# Reading a minibinder's interface with a pentatricopeptide repeat protein

The surface the binder covers is a stretch of neighbouring helices, where nonpolar side chains lie beside charged ones. It belongs to our target, a pentatricopeptide repeat-containing protein from flowering plants. The 94-residue minibinder starts out meeting it with its second helix.

Target sequence: MQLVEKDPEGAIVWFWKAINGGDRVDSAVKDMAVVMTQLDRPEEAIEAINSFRCLCSKNSHPSLDNLLIDLYKFYKQPYDFNVEPPRS

Starting binder: NNNLNMEGSSPKEIKKEIKIIEKKIKKLEKVRSKLADKIIAIQKKIEKYKGSSKSKKLKKELKKVEKEWSTVKKKIAYLIADRIYARDLLRMKN

Predicted structure:
């Protein structure tokens, strides 16, 4: 979406609307996390992925997990190996 | 699902809405925690009565409670999305 390059904060609002409307939720969650990271807010990107995982299809879970790993490694966040996603 | 619109709201009004959202999240987390305890209790009973007709009935109950737990977790996720929106709107009004 071209909005991210011109107005990253406005893009987060668009992703929020997509999540609430159920339109392309899987990609909206991933894109929101990327934009938060571009805004130097990686802790919020981690929170978003963890919080919205249950709204995403199971097919997206591996790519969400890969984003989490990259965020923990790349931004030197403390990685909690004892935290596991809930299983439903 | 959510009709939250704070575009014209003052910073004070947005902060108040964030507090309301956080309170709702806290209440639902308590509900989800009680459902998790129930899931654990049912799982222990299923193992105790393994292979019996009683365990089949308990497995049906477990699926029902797991669905309730999942529904509550999704409600919490939407509230967290609203909190993110409200927090970002505050940042834009600095």
């Amino acid at each position: 979406m071209q909005l991210v390059e011109k107005d990253p904060e406005g893009a987060i609002v668009w992703f929020w609307k997509a999540i609430n409307g159920g339109d392309r939720v899987d990609s909206a969650v991933k894109d929101m996390a990327v934009v938060m990271t571009q805004l130097d807010r990686p802790e919020e990107a981690i929170e978003a992925i963890n919080s919205f995982r249950c709204l995403c299809s199971k097919n997206s879970h591996p790519s969400l997990d890969n984003l989490l790993i990259d965020l923990y490694k790349f931004y030197k966040q403390p990685y909690d190996f004892n935290v596991e996603p809930p299983r439903s | 699902n959510n009709n939250l619109n704070m575009e014209g709201s003052s910073p004070k009004e947005i902060k108040k809405e964030i507090k309301i959202i956080e309170k709702k999240i806290k209440k639902l987390e308590k509900v989800r925690s009680k459902l998790a305890d129930k899931i654990i209790a049912i799982q222990k009973k299923i193992e105790k009565y393994k292979g019996s007709s009683k365990s089949k009935k308990l497995k049906k109950e477990l699926k029902k409670v797991e669905k309730e737990w999942s529904t509550v977790k999704k409600k919490i996720a939407y509230l967290i999305a609203d909190r993110i929106y409200a927090r970002d709107l505050l940042r834009m009004k600095n």

All structures and effects on binding here are computed, not measured, and reflect how a prediction model judges the interface. Every mutation is in the binder, and each variant is compared with the baseline, the best design so far.

## The helical face

We begin with Asp88Thr. The binder's Asp88 forms a salt bridge with target Arg41 but also sits near the like charge of target Glu44. Can this mutation be regarded as beneficial for engaging the target? Yes, the predicted benefit is large, and it becomes the baseline.

Thr88 hydrogen-bonds to target Arg41 and rests against target Glu9 and Ile12. Nearby, binder Arg87 pairs with target Glu44, and binder Ile84 reaches target Met32. A small neutral residue probably suits this spot because it offers a hydrogen bond and some packing without repelling the glutamates.

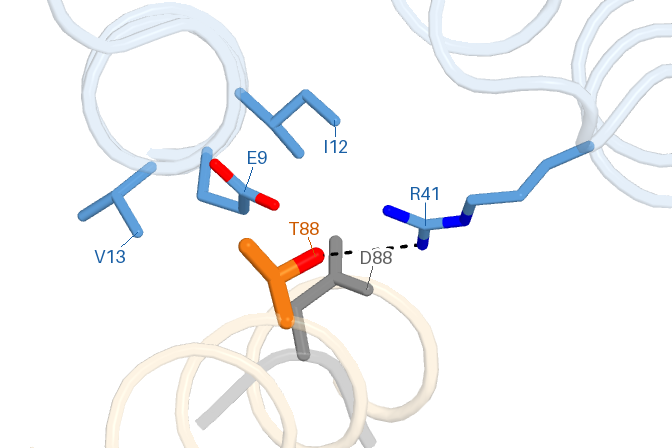
Asp88Thr, with the old side chain in gray, the new one in orange, and target Glu9, Ile12, Val13 and Arg41 in blue. Only one of the repeated predictions is pictured each time, with dashes for its possible hydrogen bonds; the text follows the consensus of the predictions, so the two can differ.

The binder's Ala81 touches target Phe52, and its backbone hydrogen-bonds to target Trp16. If we swap in Ala81Leu, does the binder hold on any differently? Yes, it is predicted to hold on better, and we keep the leucine.

The hydrogen bond is no longer seen, but Leu81 nestles among the target's Trp16, Ile19, Met32 and Phe52. It likely fills a hydrophobic pocket that alanine leaves partly empty.

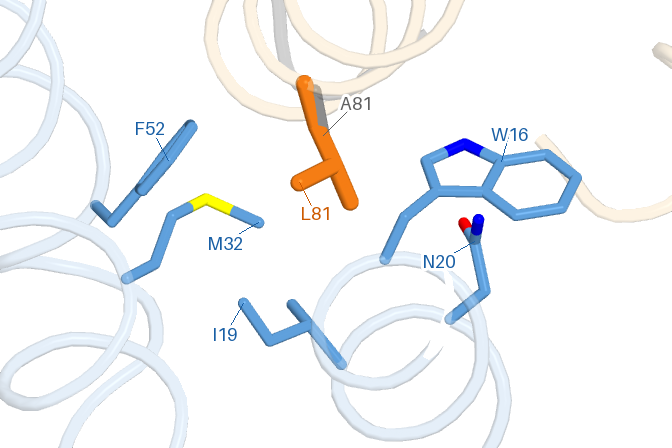
Ala81Leu among target Trp16, Ile19, Asn20, Met32 and Phe52.

Consider Ile40Pro+Leu81Phe+Tyr85Trp. In the binder, Ile40 has no steady target contact, Leu81 occupies that pocket, and Tyr85 lies against target Val13 and Trp16. Would you call this a gain or a loss? It is a large predicted loss, so the baseline stands.

Both new aromatic residues keep their predecessors' partners, and Pro40 makes no steady contact, but binder Ile80 comes away from target Ser51 and Phe52. Bulkier rings may shift the helix, and proline may disrupt the binder's first helix. We cannot separate these effects.

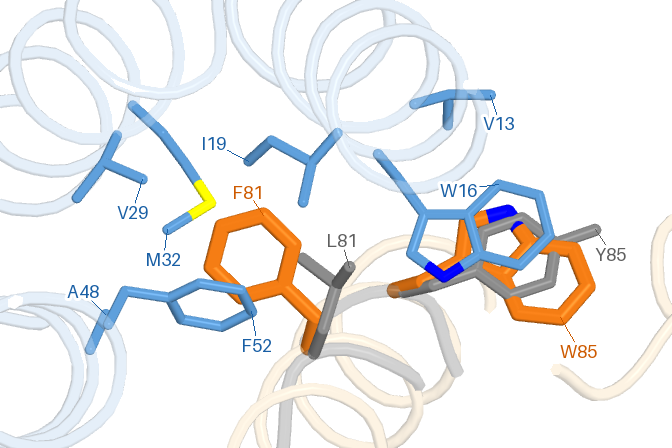
Leu81Phe and Tyr85Trp with target Val13, Trp16, Ile19, Met32 and Phe52.

In Lys73Ile+Ile84Val, the outgoing lysine touches target Cys54, and the outgoing isoleucine touches target Met32, Met36 and Phe52. Does the pair reduce affinity? No, predicted affinity increases, and both mutations enter the baseline.

Ile73 stays on Cys54, while Val84 keeps the two methionines. Binder Ile39 now meets Pro86 in the target's tail, and binder Arg91 takes over from Arg87 in pairing with target Glu44, though Thr88 loses its hydrogen bond. A smaller residue at 84 may let the binder settle differently, but neither mutation is tested alone.

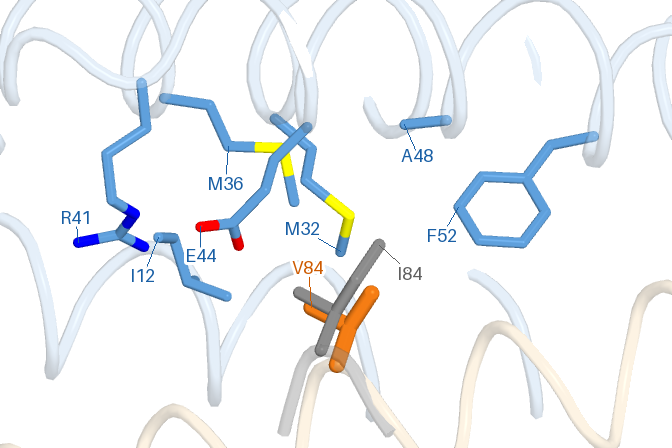
Ile84Val with target Met32, Met36 and Phe52.

## Around the target's Leu55 and Trp16

Now take Gly51Lys+Tyr78Gln. The binder's Gly51 is a loop residue with no steady target contact, and its Tyr78 leans on target Leu55. Can we regard this variant as beneficial? No, it is predicted to be detrimental, and we set it aside.

Gln78 trades Leu55 for a hydrogen bond to target Asn20, while Lys51 stays clear of the target. Binder Lys74 and Ile39 also lose contact with target Leu55 and Pro86, respectively. The lost packing could matter, but so could removing a flexible glycine from a loop.

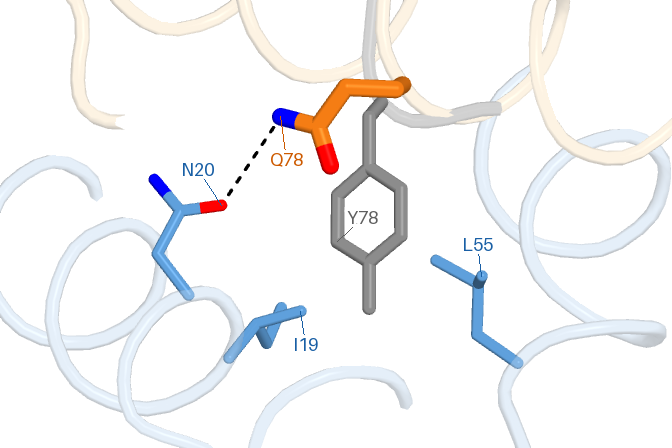
Tyr78Gln near target Ile19, Asn20 and Leu55.

Tyr85Leu+Met92Leu replaces a tyrosine lying on target Val13 and Trp16 and a methionine touching target Glu9. Does the binder hold on any differently? Yes, its modelled hold is far weaker, and neither mutation is kept.

The leucines retain those partners, yet binder Ile39, Ile40 and Trp69 lose contacts with the target's tail. Leucine may be a poor substitute for a broad ring or a flexible methionine, but the local contacts do not explain so large a drop.

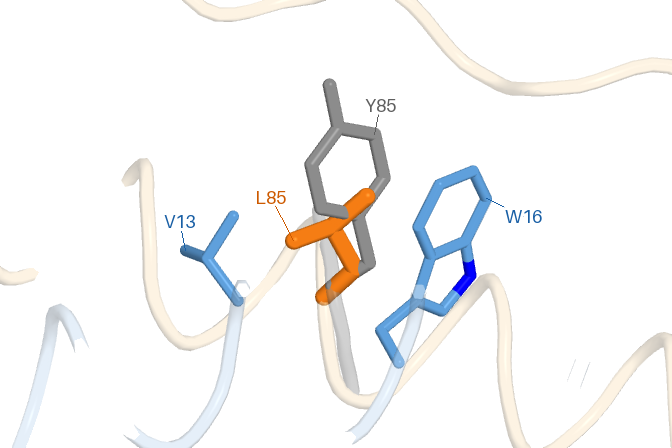
Tyr85Leu beside target Val13 and Trp16.

## The target's tail and the adjoining helix

The binder's Gln43 hydrogen-bonds to the backbone of target Pro86 and touches target Ser88. Is Gln43Arg a gain or a loss, in your view? By prediction it is a wash, so glutamine stays.

Arg43 only grazes the target's Pro86, Arg87 and Ser88. The glutamine's hydrogen bond therefore seems dispensable, perhaps because a chain end is mobile and exposed to water.

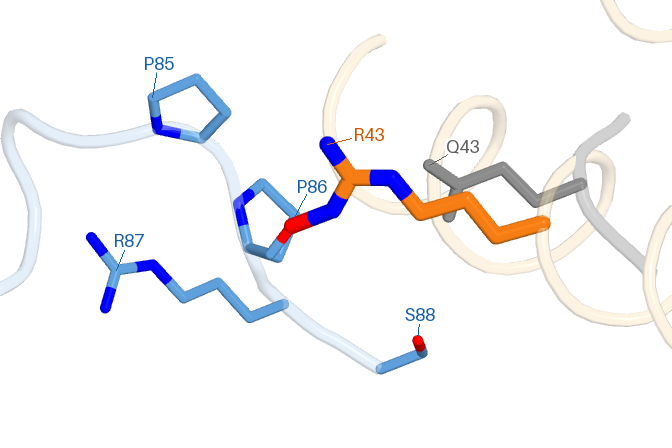
Gln43Arg alongside target Pro85, Pro86, Arg87 and Ser88.

What of Ser9Ala+Ile73Gln+Ile80Lys? In the binder, Ser9 has no steady target contact, Ile73 touches target Cys54, and Ile80 touches target Ser51 and Phe52. Does this variant reduce affinity? No, computed affinity rises, and all three mutations are carried forward.

Gln73 keeps Cys54 and hydrogen-bonds to the backbone of target Asn82. Lys80 keeps only Ser51, and Ala9 stays out of the interface. Binder Trp69 gains contact with target Asn82 and Pro86. Polar side chains may suit this edge of the site, though no single mutation can claim the credit.

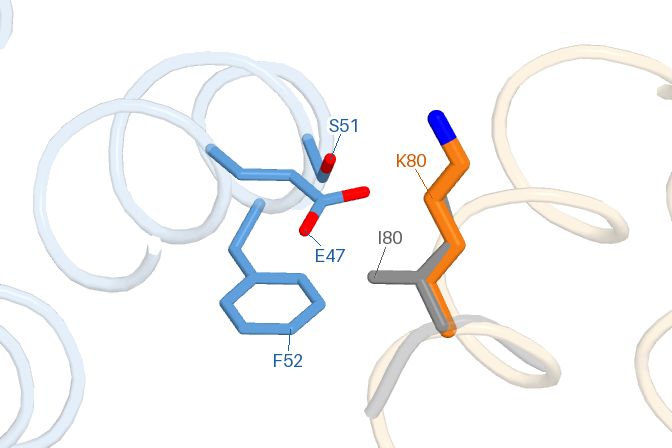
Ile80Lys near target Glu47, Ser51 and Phe52.

Gln73Asn shortens the side chain that reaches target Cys54 and Asn82. Can it be regarded as beneficial? No, it is predicted to be inconsequential, and the baseline is unchanged.

Asn73 just brushes Cys54 and makes no hydrogen bond to Asn82. That bond probably contributes little, which cautions us against using it to explain the preceding gain.

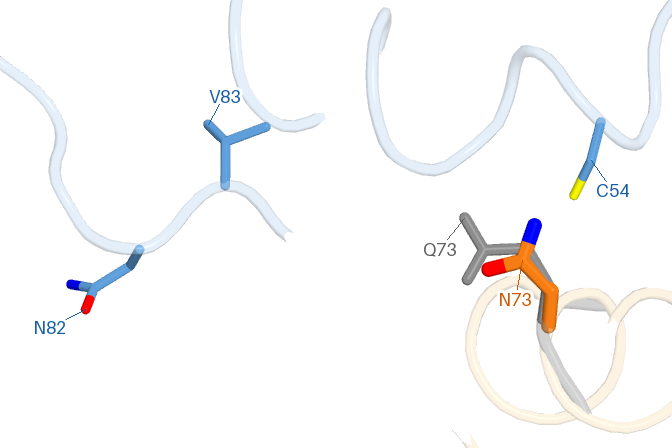
Gln73Asn with target Cys54, Asn82 and Val83.

In Glu22Asp+Tyr78Gln, the binder's Glu22 has no steady target contact, and Tyr78 still leans on target Leu55. If we swap these in, does the hold change? Not really: it is computed to be much as before, so we keep neither.

Asp22 stays away from the target, and Gln78 again hydrogen-bonds to target Asn20. Binder Asn3 picks up target Trp16 and Asn20, while binder Leu81 loses target Met32. Glutamine is tolerated here, so its earlier loss may reflect Gly51Lys or the different baseline.

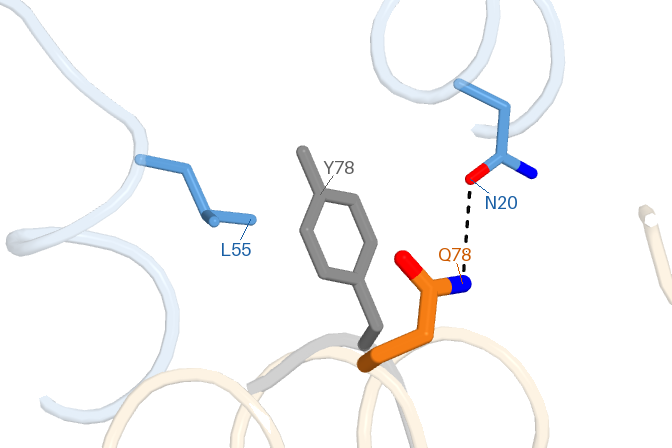
Tyr78Gln with target Asn20 and Leu55.

The binder's Ile40 rests on target Pro86. Would you judge Ile40Leu a gain or a loss? The prediction says neither, and isoleucine remains.

Leu40 keeps Pro86 and adds target Ser88, while binder Trp69 slips off Pro86. Two similar hydrophobic side chains seem to cover the proline about equally well.

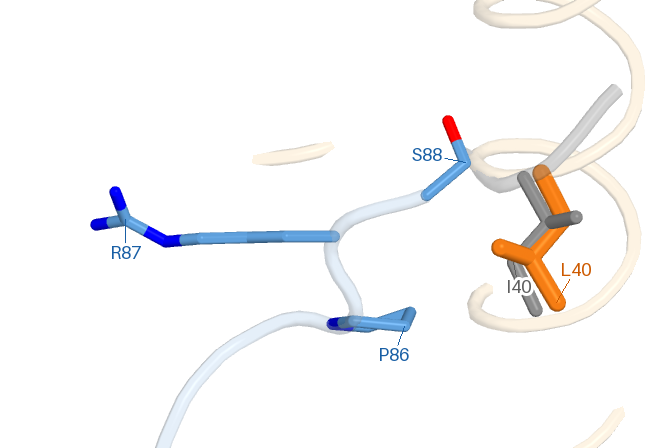
Ile40Leu against target Pro86, Arg87 and Ser88.

Tyr78Arg puts a charged residue in place of the ring on target Leu55. Does it reduce affinity? No, predicted affinity holds steady, and so does the baseline.

Arg78 also lies against Leu55, plausibly through the nonpolar part of its long side chain, and binder Lys74 gains target Cys54. Position 78 does not appear to need a ring.

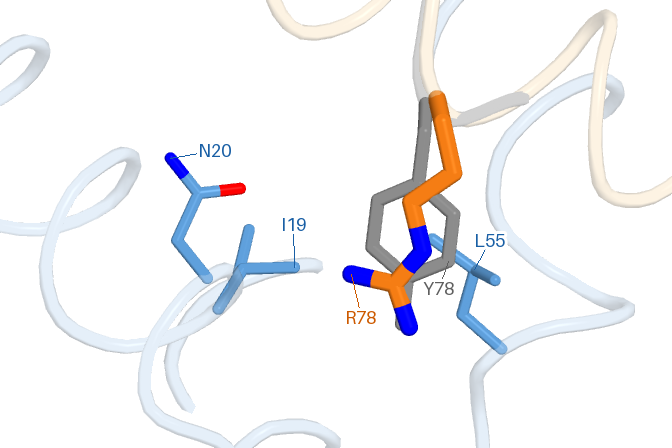
Tyr78Arg near target Ile19, Asn20 and Leu55.

Take Ile39Gln+Gln43Leu+Lys80Glu. The binder's Ile39 touches target Pro86, its Gln43 hydrogen-bonds to target Pro86 and Ser88, and its Lys80 touches target Ser51. Can this combination be regarded as beneficial? No, it is modelled as detrimental and is dropped.

Glu80 hydrogen-bonds to Ser51, but Gln39 and Leu43 have no steady target contact. Binder Arg32, Ala36 and Ile40 let go of the tail too. This broad release may cost more than losing a single bond, and Glu80 may be unwelcome near target Glu47. The causes remain entangled.

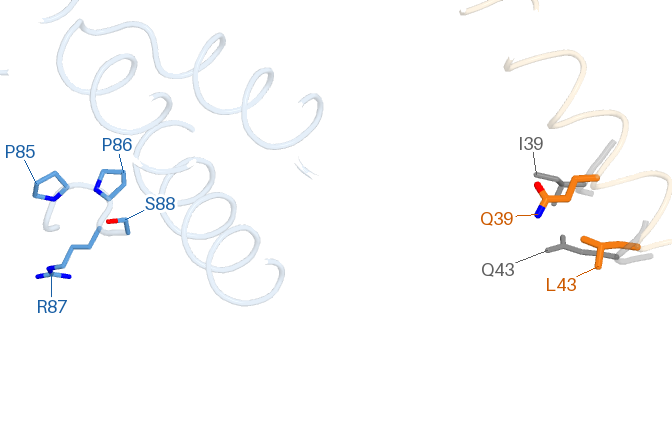
Gln43Leu and Ile39Gln beside target Pro85, Pro86, Arg87 and Ser88.

## The charged and polar rim

The binder's Arg83 forms a salt bridge with target Glu47. If we reverse its charge with Arg83Glu, does the binder hold on any differently? Not really, according to the prediction, and arginine stays.

Glu83 makes no steady target contact, and some of the binder's tail contacts lapse. Water competes well with exposed salt bridges, which may be why this one seems to count for little.

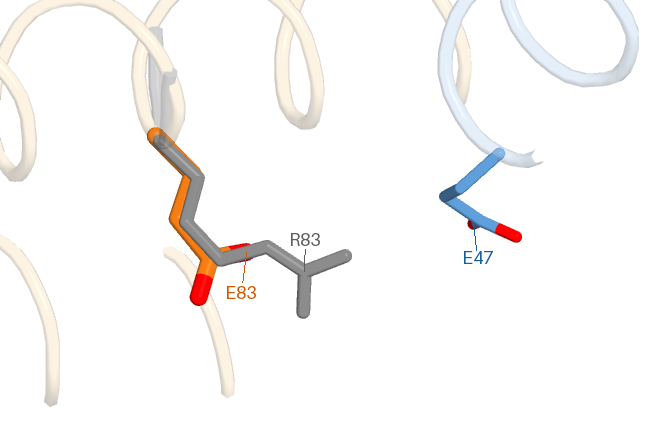
Arg83Glu with target Glu47.

Consider Tyr85Phe+Arg91Tyr+Met92Tyr. The binder's Tyr85 covers target Val13 and Trp16. Its Arg91 pairs with target Glu44, touches target Glu9 and lies against the like-charged target Arg41, while its Met92 touches Glu9. Is this a gain or a loss? It is a large computed loss, and the variant is discarded.

Phe85 keeps the same partners. Tyr91 retains only Glu9, while Tyr92 touches Glu9 and hydrogen-bonds to target Asp7 and the backbone of target Gly10. The missing salt bridge, the missing hydroxyl at 85 or crowding by the new rings could each be responsible. New hydrogen bonds alone do not guarantee a better design.

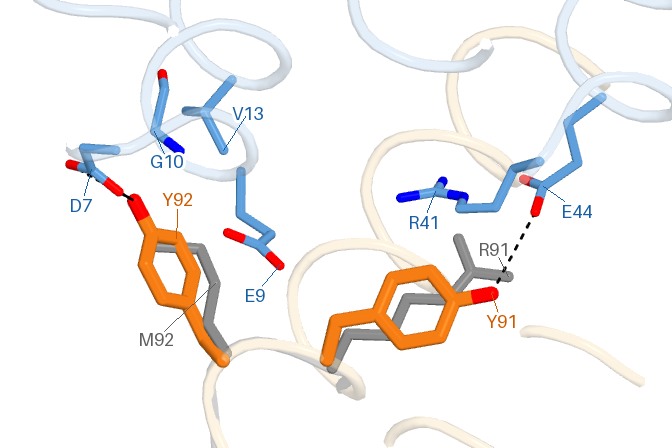
Met92Tyr and Arg91Tyr with target Asp7, Glu9, Gly10, Arg41 and Glu44.

Gln73His replaces the glutamine that touches target Cys54 and hydrogen-bonds to target Asn82. Does it reduce affinity? No, affinity is expected to stay about level, and glutamine is retained.

His73 keeps Cys54 without the hydrogen bond, and binder Trp69 loses target Asn82 and Pro86. As with asparagine, the position seems to tolerate different polar side chains.

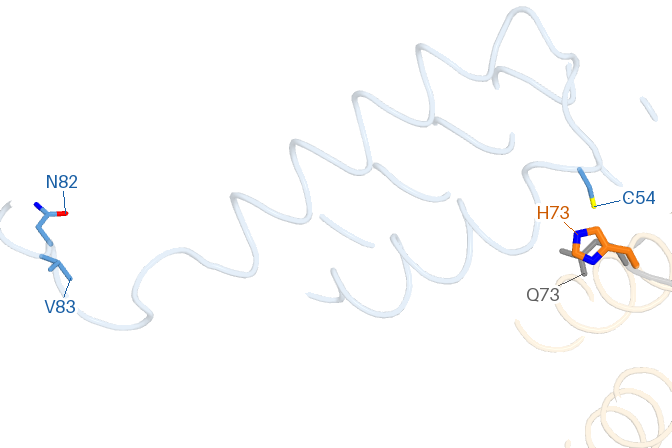
Gln73His with target Cys54, Asn82 and Val83.

## What this target wants

The best design carries Ser9Ala+Lys73Gln+Ile80Lys+Ala81Leu+Ile84Val+Asp88Thr. Its interface is modelled with confidence, and it is predicted to bind far better than the start.

Final binder: NNNLNMEGASPKEIKKEIKIIEKKIKKLEKVRSKLADKIIAIQKKIEKYKGSSKSKKLKKELKKVEKEWSTVQKKIAYLKLDRVYARTLLRMKN

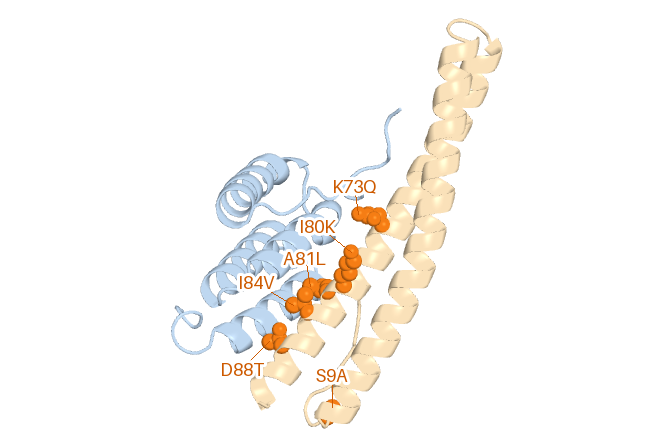
The final complex, with the target in pale blue, the binder in pale orange and the side chains that differ from the start as orange spheres.

The predictions most clearly favor two features of the binder, each isolated by a single mutation. One is a small, neutral threonine at 88, beside the target's Glu9, Ile12 and Val13. The other is leucine at 81, filling the pocket formed by the target's Trp16, Ile19, Met32 and Phe52.

With less certainty, they favor valine at binder position 84 against the target's methionines, and keeping binder Tyr85, Arg91 and Met92, since every variant that replaces any of them fares far worse, always with other mutations present. They also favor nonpolar cover of target Pro86 from binder positions 39 and 40, and polar residues at 73 and 80. Binder positions 43, 73, 78 and 83 each accept a substitution with little predicted effect.

The predictions argue against an acid at binder position 88 and against pulling the first helix away from the target's tail. More tentatively, they discourage proline within that helix and bulkier rings at 81, 85, 91 and 92.